The target was a DUF465 domain-containing protein from Betaproteobacteria, possibly a single domain of a longer chain. Its binding site was a helical surface that mixed charged side chains with leucines.

Target sequence: MTMSDPYHTQLQARIEALASEHRDLERLIGQLVETPVPDTLRLRRLKKRKLLVKDQLTALQRELAPDVRA

Starting nanobody: QVQLVESGGGSVQAGGSLRLSCAASGRTDDTYAMAWFRQAPGKERENVAVILIDTGITYYAESVKGRFTISRDNAKNTVYLQMNSLKPEDTAVYYCAASLDVRGRLGNPSDYNYWGQGTQVTVSS

Computed backbone of the complex, before any changes:
């Protein structure tokens, strides 16, 4: 008996949110890098945040896998 | 360490509006997210809204979508909750919370490191 899995649905929603956040962080970092006077502290903070978001995204994606293996 | 102070609570008639404020002080540089939670008598503390500090991305509980708006003043380390079209079921103590960590769920109280003391919101019919 296969039931809809609310945990799996919530996990997918969290993954989508983290992916969106990662894309937004990439956009913000790109904008800051193009400024003539670097905001070094903000740039470092955003890069650290991007890494942490990517790590969490990867971890949750692995928790959802392996849908490609038998 | 971060200190959070809520303000703006009070009593209002159903259909009315209130704006809550949460001022953050201390070492706020590492804050990932700020959120509003509420706890009605006899109920568990529940997430109302979340804002991500660096991106401004927001999330809302279904029960408040379209009525409540979370926002942040970039210069003041202050987060707001604009509450419109208030209903008696919105009556609760409202708490501001801050998380330093991207790990975990944004809607769980255990994901938040710092909490304010709460502000009472009472909505009468």
């Amino acid at each position: 008996m296969t039931m809809s899995d609310p945990y799996h649905t919530q996990l997918q929603a969290r993954i989508e949110a983290l992916a969106s956040e990662h894309r937004d962080l990439e956009r913000l970092i790109g904008q800051l890098v193009e400024t003539p006077v670097p905001d070094t502290l903000r740039l470092r903070r955003l890069k650290k945040r991007k890494l942490l978001v990517k790590d969490q995204l990867t971890a949750l994606q692995r928790e959802l896998a392996p849908d490609v293996r038998a | 360490q971060v200190q959070l102070v809520e303000s703006g609570g009070g009593s209002v008639q159903a259909g009315g509006s209130l704006r809550l404020s949460c001022a953050a002080s201390g070492r706020t540089d590492d804050t990932y997210a700020m959120a509003w939670f509420r706890q009605a008598p006899g109920k568990e503390r529940e997430n109302v809204a979340v804002i991500l500090i660096d991106t401004g991305i927001t999330y809302y509980a279904e029960s408040v979508k379209g009525r409540f708006t979370i926002s942040r003043d970039n210069a003041k380390n202050t987060v707001y909750l604009q509450m419109n079209s208030l209903k008696p079921e919105d009556t609760a103590v409202y708490y501001c919370a801050a998380s330093l960590d991207v790990r975990g769920r944004l809607g769980n109280p255990s994901d938040y490191n710092y909490w304010g003391q709460g502000t009472q919101v009472t909505v009468s019919s």

Residues were numbered sequentially along each chain, without an antibody numbering scheme. All structures and effects on binding were a model's predictions, not measurements.

At the start, the binder's CDR1 backbone hydrogen-bonded to target Arg45 and Arg49, CDR2 lay over target Glu21, Asp24 and Leu25, and CDR3 reached target Arg14, Val53 and Gln56. Each trial applied several swaps to the parent, the best design up to that point, so no outcome could be assigned to one swap alone.

In trial 1, for Asp29Arg/Asp54Glu/Leu106Tyr, the model expected binding to rise sharply. The pose shifted. In CDR2, Asp54 had formed salt bridges with target Arg45 and Arg49, whereas the longer Glu54 paired with Arg42 and added packing on Leu28. In CDR3, Tyr106 lay against target Arg49, where Leu106 had lain against Arg14. In CDR1, Arg29 lost the backbone hydrogen bond to target Arg45, but binder Asp30 and Leu100 now bonded to that residue. The gain may have reflected this broader rearrangement, and the variant became the parent.

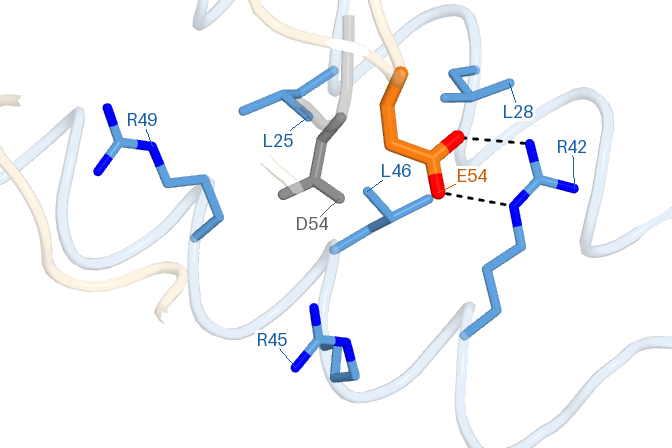
Asp54Glu near target Arg42, Arg45, Leu46 and Arg49, with the old side chain gray, the new one orange and target residues blue. The close-ups each come from a single predicted structure, whose polar contacts are dashed; the description keeps to bonds found in a majority of the models.

In trial 2, the interface after Tyr59Phe/Tyr106Leu was predicted to be far less stable. The model could not place the variant with confidence. Tyr59, which rested on target Ala17, lost only its hydroxyl, while position 106 lost the ring that lay against target Arg49. Aromatic rings pack well on the flat end of an arginine, so leucine may have been a poorer partner.

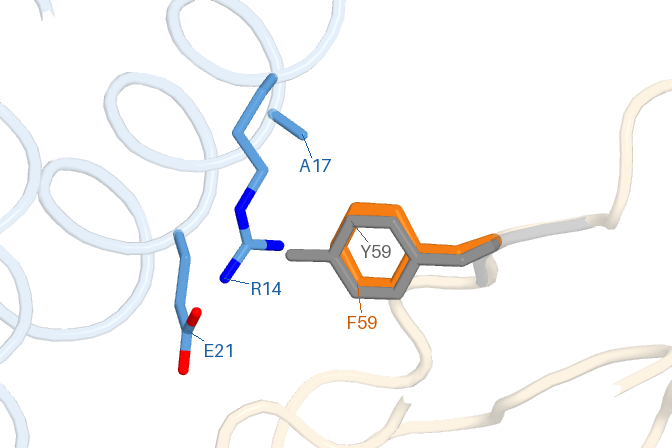
Tyr59Phe, overlaid on the parent's pose, with target Arg14, Ala17 and Glu21.

In trial 3, Leu52His/Tyr59Trp/Arg105Tyr was predicted to make the binder stick much less tightly. No reliable pose emerged. In the parent, binder Leu52, Tyr59 and Arg105 had touched target Glu21, Ala17 and Gln56, respectively. Each swap introduced a new rigid ring, and the two in CDR2 may have crowded the target helix.

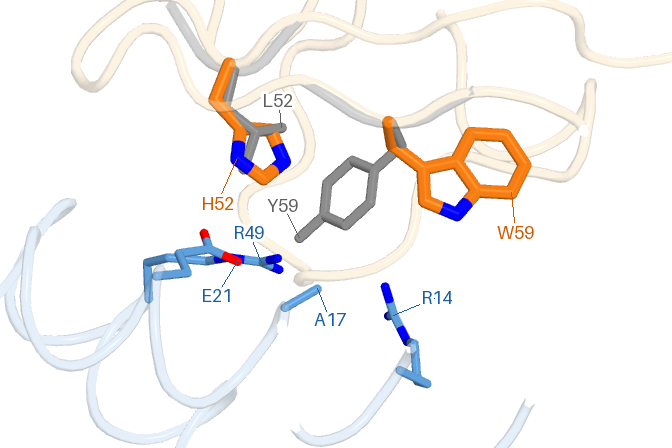
Tyr59Trp and Leu52His, overlaid on the parent's pose, with target Arg14, Ala17, Glu21 and Arg49.

In trial 4, the Tyr32Asp/Val102Ile change seemed to hurt predicted binding badly. The variant's placement was uncertain. Tyr32 in CDR1 had hydrogen-bonded to target Glu21 and packed on Arg49. Aspartate lacked that reach and would have put a negative charge near the glutamate. Isoleucine also enlarged CDR3 position 102, which had been nestled against target Arg45, Lys48 and Arg49.

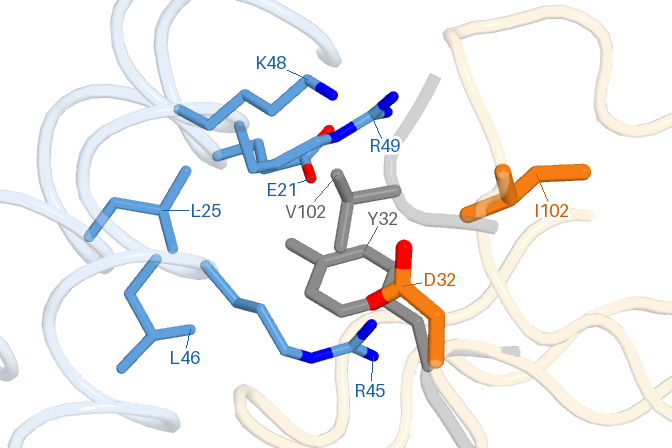
Val102Ile and Tyr32Asp, overlaid on the parent's pose, with target Glu21, Arg45, Lys48 and Arg49.

In trial 5, for Tyr32Phe/Thr55Tyr/Gly104Val, the model expected binding to fall steeply. It found no convincing complex. Phe32 kept the ring but lacked the hydroxyl that bonded to target Glu21. Tyr55 put a large side chain where threonine had fitted against target Asp24 and Leu25. Valine may also have restricted the CDR3 backbone at Gly104, which had hydrogen-bonded to target Arg49.

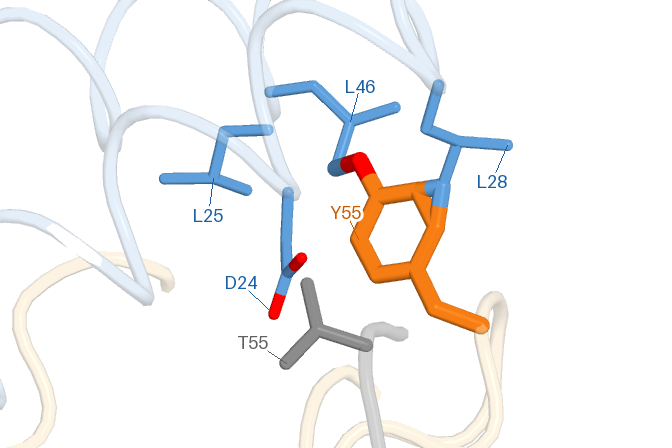
Thr55Tyr with target Asp24, Leu25, Leu28 and Leu46.

In trial 6, the interface after Ile57Arg/Arg105Leu was predicted to be more stable. Ile57 had only packed against target Ser20, Glu21 and Asp24. Arg57 kept the Ser20 contact and formed a salt bridge with Asp24, plausibly a better match for this acidic patch. Position 105 left target Gln56 and, as leucine, settled on the nonpolar Ala17 and Leu18. The pose shifted again, with the backbone of binder Arg29 and Thr31 bonding to target Arg49 and binder Tyr106 now lying on target Arg14, Gln56 and Leu60. This variant became the parent.

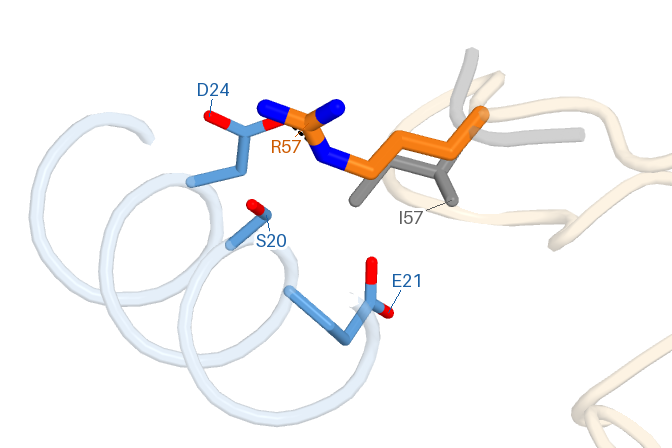
Ile57Arg with target Ser20, Glu21 and Asp24.

In trial 7, Arg29Val/Thr55Tyr/Arg57Ile was expected to leave the binder holding on far less tightly. No trustworthy pose was obtained. Ile57 could not keep the salt bridge to target Asp24, and Tyr55 displaced a compact threonine that now hydrogen-bonded to target Glu21. Arg29 had bonded to target Arg45 and Arg49 through its backbone, so the part played by valine was unclear.

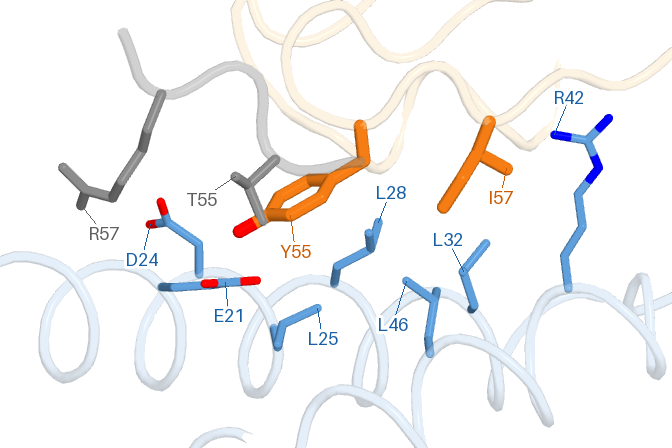
Thr55Tyr and Arg57Ile with target Glu21, Asp24, Leu25 and Leu28.

In trial 8, the Glu54Asp/Arg57Ile/Tyr106Leu change seemed to lower predicted binding. Asp54 still found a basic partner, target Arg49, in place of Arg42 and Arg45. Ile57 packed on target Ala17, Ser20 and Glu21 but gave up the salt bridge to Asp24. Leu106 made only a backbone hydrogen bond to target Arg14, where tyrosine had covered Arg14, Gln56 and Leu60. The losses at 57 and 106 seemed the likelier causes.

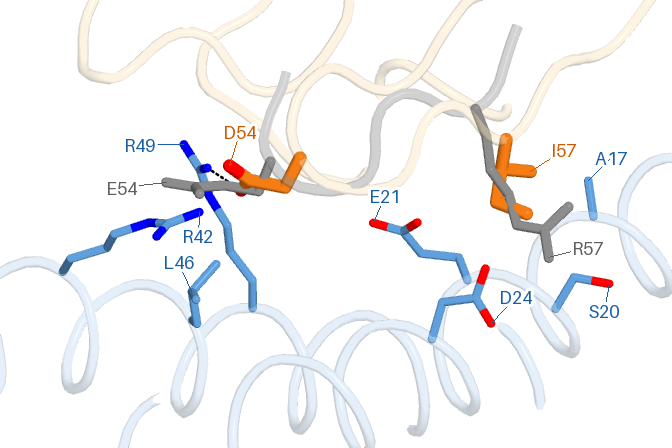
Glu54Asp and Arg57Ile with target Ser20, Asp24, Arg42, Leu46 and Arg49.

In trial 9, for Tyr32Arg/Glu54Val/Asn108Ser, the model expected a large drop in binding. The variant had no dependable pose. Val54 removed the charge that paired with target Arg42 and Arg45. Arg32 might have suited target Glu21, but it would have put a positive charge beside Arg49, where the tyrosine ring had packed. Asn108 in CDR3 had only grazed target Arg14 and probably mattered less.

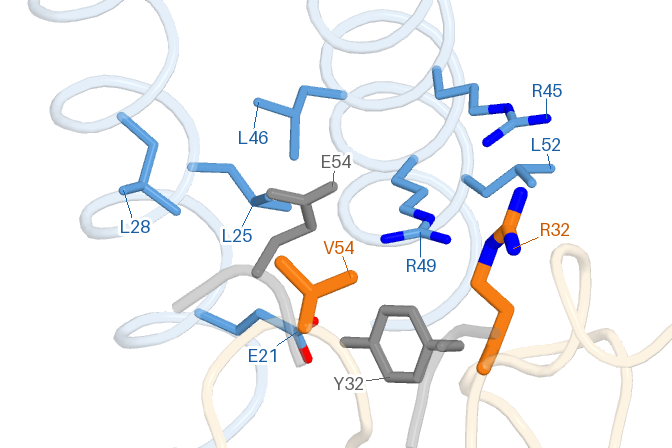
Glu54Val and Tyr32Arg with target Glu21, Arg45, Leu46 and Arg49.

In trial 10, the interface after Leu52Phe/Tyr106Arg was predicted to be much less stable. Binder Phe52 packed on target Glu21 as leucine had, although neighboring Glu54 lost its packing on target Arg49. Arg106 touched target Gln56 and bonded to Arg14 through its backbone, but no longer packed on Arg14 or Leu60. A positive side chain probably suited this basic and partly nonpolar patch poorly.

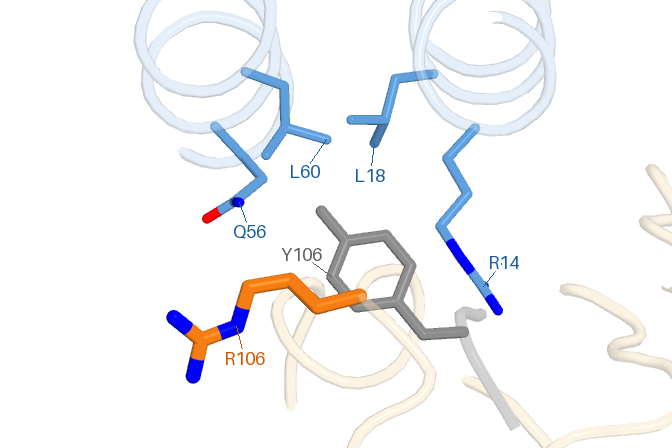
Tyr106Arg with target Arg14, Leu18, Gln56 and Leu60.

In trial 11, Leu52Ser/Glu54Asp/Tyr106Phe was predicted to make the binder stick more tightly. Ser52 hydrogen-bonded to target Glu21, giving a polar partner to an acid that leucine had merely packed against. Asp54 formed salt bridges with target Arg45 and Arg49, rather than Arg42 and Arg45, and stayed on Leu46. Phe106 gave up tyrosine's hydrogen bond to target Gln56 but packed on Leu18 as well as Arg14 and Leu60, a setting that plausibly favored a nonpolar ring. Binder Leu105 moved from target Leu18 to Glu21. This variant became the parent.

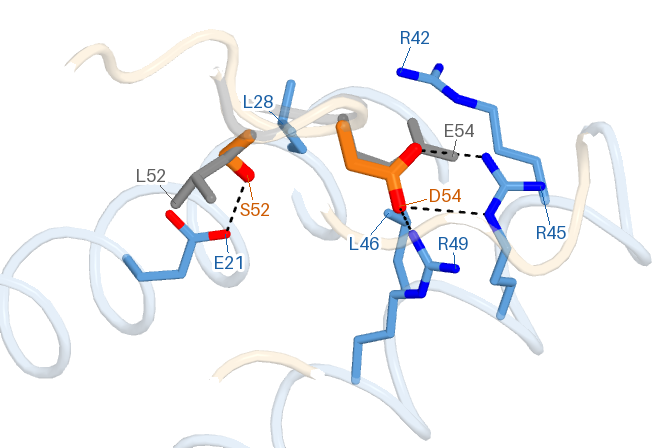
Glu54Asp and Leu52Ser with target Glu21, Arg42, Arg45, Leu46 and Arg49.

In trial 12, the Thr31Gln/Arg103Asn/Phe106Gly change seemed to hurt predicted binding severely. The backbone hydrogen bond from position 31 moved from target Arg49 to Arg45. Asn103 kept arginine's packing on target Gln56 and added a hydrogen bond. Gly106, however, scarcely reached target Arg14 and no longer covered Leu18 or Leu60, which offered the most likely explanation.

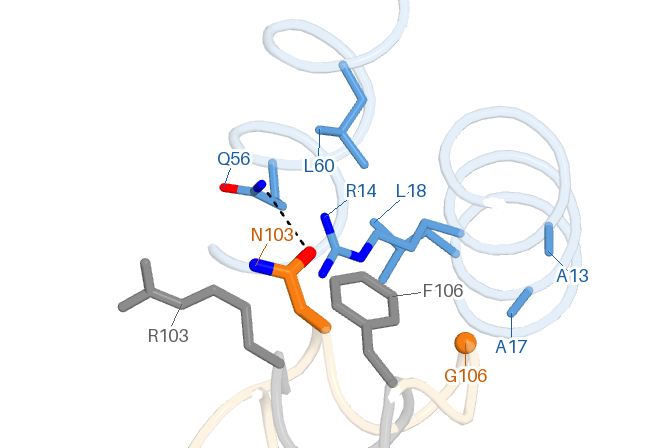
Phe106Gly and Arg103Asn with target Arg14, Leu18, Gln56 and Leu60.

In trial 13, for Asp54Trp/Leu105Tyr/Phe106Glu, the model expected binding to fall sharply. It could not settle on a complex. Trp54 replaced the acid that engaged target Arg45 and Arg49 with a bulky neutral ring. Tyr105 added bulk where leucine had met target Glu21. Glu106 could in principle have paired with target Arg14, but was a poor chemical match for Leu18 and Leu60.

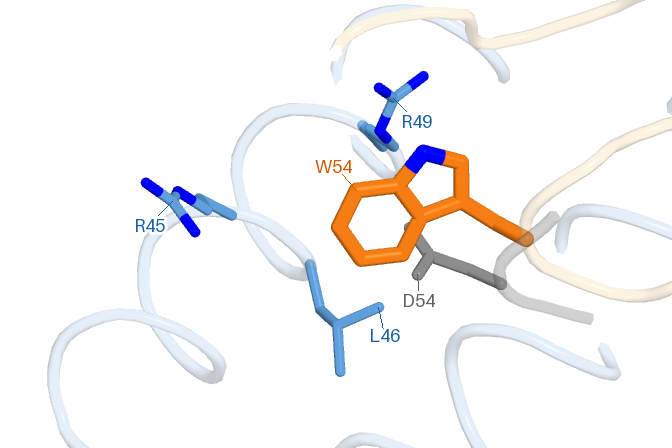
Asp54Trp with target Arg45, Leu46 and Arg49.

In trial 14, the interface after Tyr59Ile/Leu105Asn was predicted to be far less stable. The pose became uncertain. Isoleucine removed the ring that lay on target Ala17, and asparagine put a polar group where leucine had packed on target Glu21. Both may have reduced coverage of the helix, though these modest contacts did not explain the size of the drop.

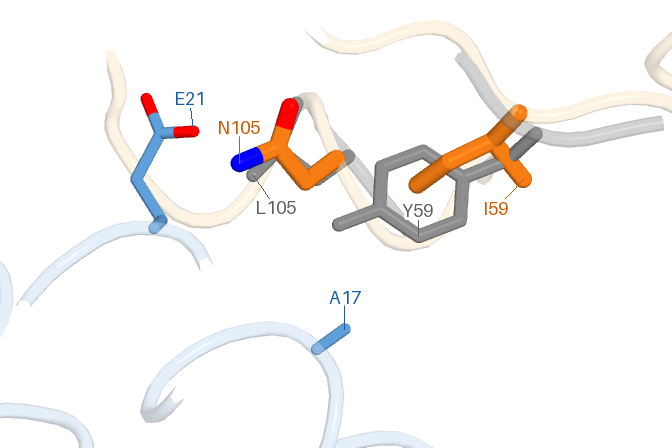
Leu105Asn and Tyr59Ile with target Ala17 and Glu21.

In trial 15, Ser52Gln/Arg57Ser/Phe106Gln was expected to loosen the binder's hold greatly. No credible pose was found. Gln52 may have been too long to reproduce serine's hydrogen bond to target Glu21. Ser57 had neither the charge nor the reach with which arginine engaged target Asp24, and Gln106 offered a polar amide to target Leu18 and Leu60 in place of a ring.

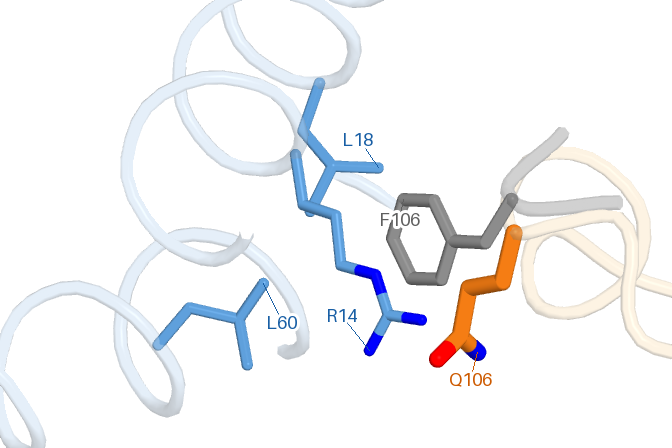
Phe106Gln, overlaid on the parent's pose, with target Arg14, Leu18 and Leu60.

In trial 16, the Ser52Arg/Arg57Lys/Tyr59Phe change seemed to do substantial harm to predicted binding. The model again gave no firm placement. Arg52 complemented target Glu21 in charge, but may not have fitted the space that serine occupied. Lys57 kept a positive charge for target Asp24, and Phe59 kept a ring for target Ala17, although each lost some capacity for hydrogen bonding.

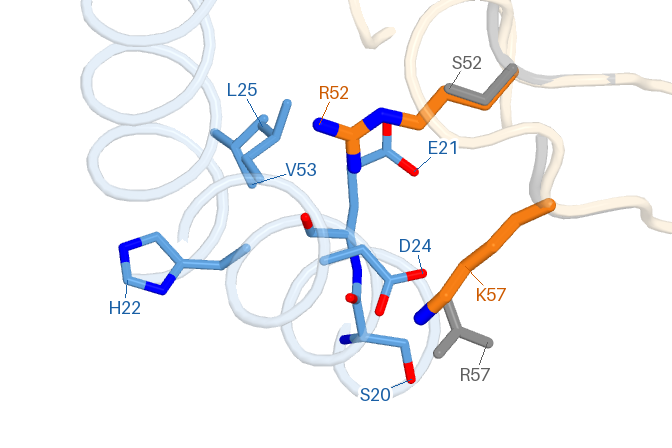
Arg57Lys and Ser52Arg, overlaid on the parent's pose, with target Ser20, Glu21, Asp24 and Leu25.

In trial 17, for Arg29Tyr/Asp30Gly/Arg57Lys, the model expected much weaker binding. Tyr29 packed on target Arg45, removing a close approach of like charges, but lost the backbone hydrogen bond to Arg49. Gly30 kept its own backbone bond to that target arginine. Lys57 retained the salt bridge to target Asp24 and hydrogen-bonded to Ser20, without arginine's packing on either. These small differences did not account for so large a fall, though glycine may have loosened CDR1.

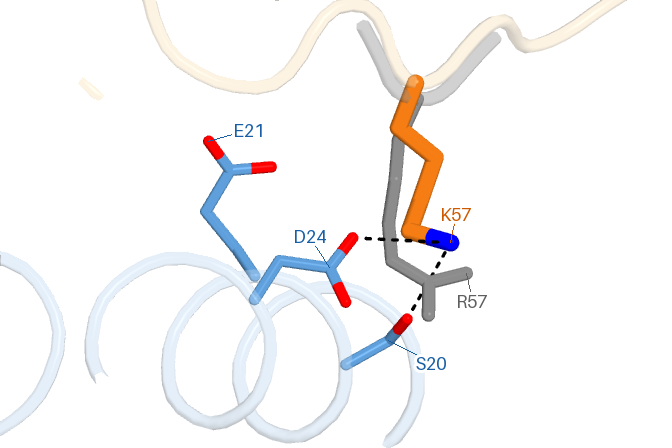
Arg57Lys with target Ser20, Glu21 and Asp24.

In trial 18, the interface after Asp54Leu/Arg57Ile/Phe106Glu was predicted to be much less stable. The binder adopted a different pose. Leu54 left target Arg45 and Arg49 for Ala17, and Ile57 left target Asp24 for Val53 and Gln56. Glu106 moved from the patch around target Leu18 to form salt bridges with Arg42 and Arg45, while binder Arg29 and Asp30 lost their backbone bonds to target Arg49. The relocated acid may have drawn CDR3 toward the arginines without making up for the lost contacts.

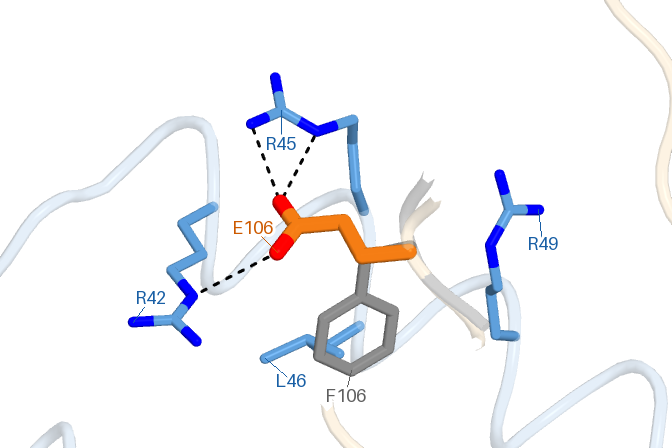
Phe106Glu, with the parent overlaid on the variant's pose, near target Arg42, Arg45, Leu46 and Arg49.

The best design overall came from trial 11. It carried Asp29Arg/Leu52Ser/Ile57Arg/Arg105Leu/Leu106Phe relative to the start, with position 54 back at aspartate. Its interface was modelled with confidence, and it was predicted to bind far better than the starting nanobody.

Final sequence: QVQLVESGGGSVQAGGSLRLSCAASGRTRDTYAMAWFRQAPGKERENVAVISIDTGRTYYAESVKGRFTISRDNAKNTVYLQMNSLKPEDTAVYYCAASLDVRGLFGNPSDYNYWGQGTQVTVSS

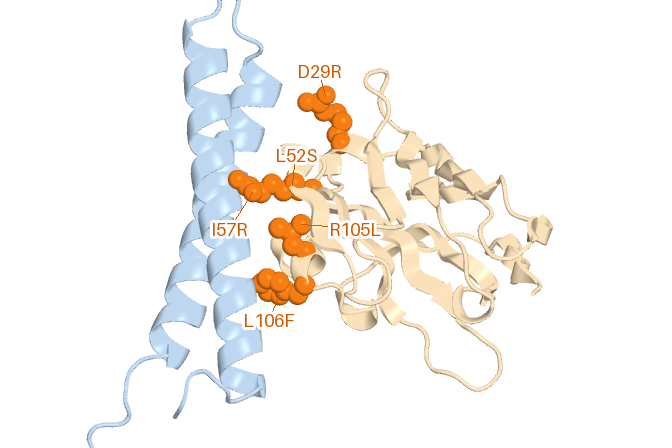
The whole final complex, with the target pale blue, the binder pale orange and side chains that differ from the start as orange spheres.

Taken together, the predictions favored a binder that matched the target's distinct patches, although each preference was inferred from combined swaps. The basic patch around target Arg45 and Arg49 called for an acid at binder position 54, either aspartate or glutamate, supported by backbone hydrogen bonds from positions 29 to 31. Target Glu21 was best met by hydroxyls on binder Tyr32, Ser52 and Thr55, and target Asp24 by arginine at 57. The patch of target Arg14, Leu18 and Leu60 favored an aromatic ring at binder position 106, with phenylalanine in the best design. Binder Tyr59, Val102, Arg103 and Leu105 completed the packing on target Ala17, Val53, Gln56 and Glu21, respectively.

The predictions argued against neutral side chains at binder position 54, rings or long side chains at 52, tyrosine at 55, and glycine, charged or amide side chains at 106. Every variant that replaced Tyr32, Tyr59 or Arg57 also fared worse, even with substitutes as close as phenylalanine for tyrosine or lysine for arginine.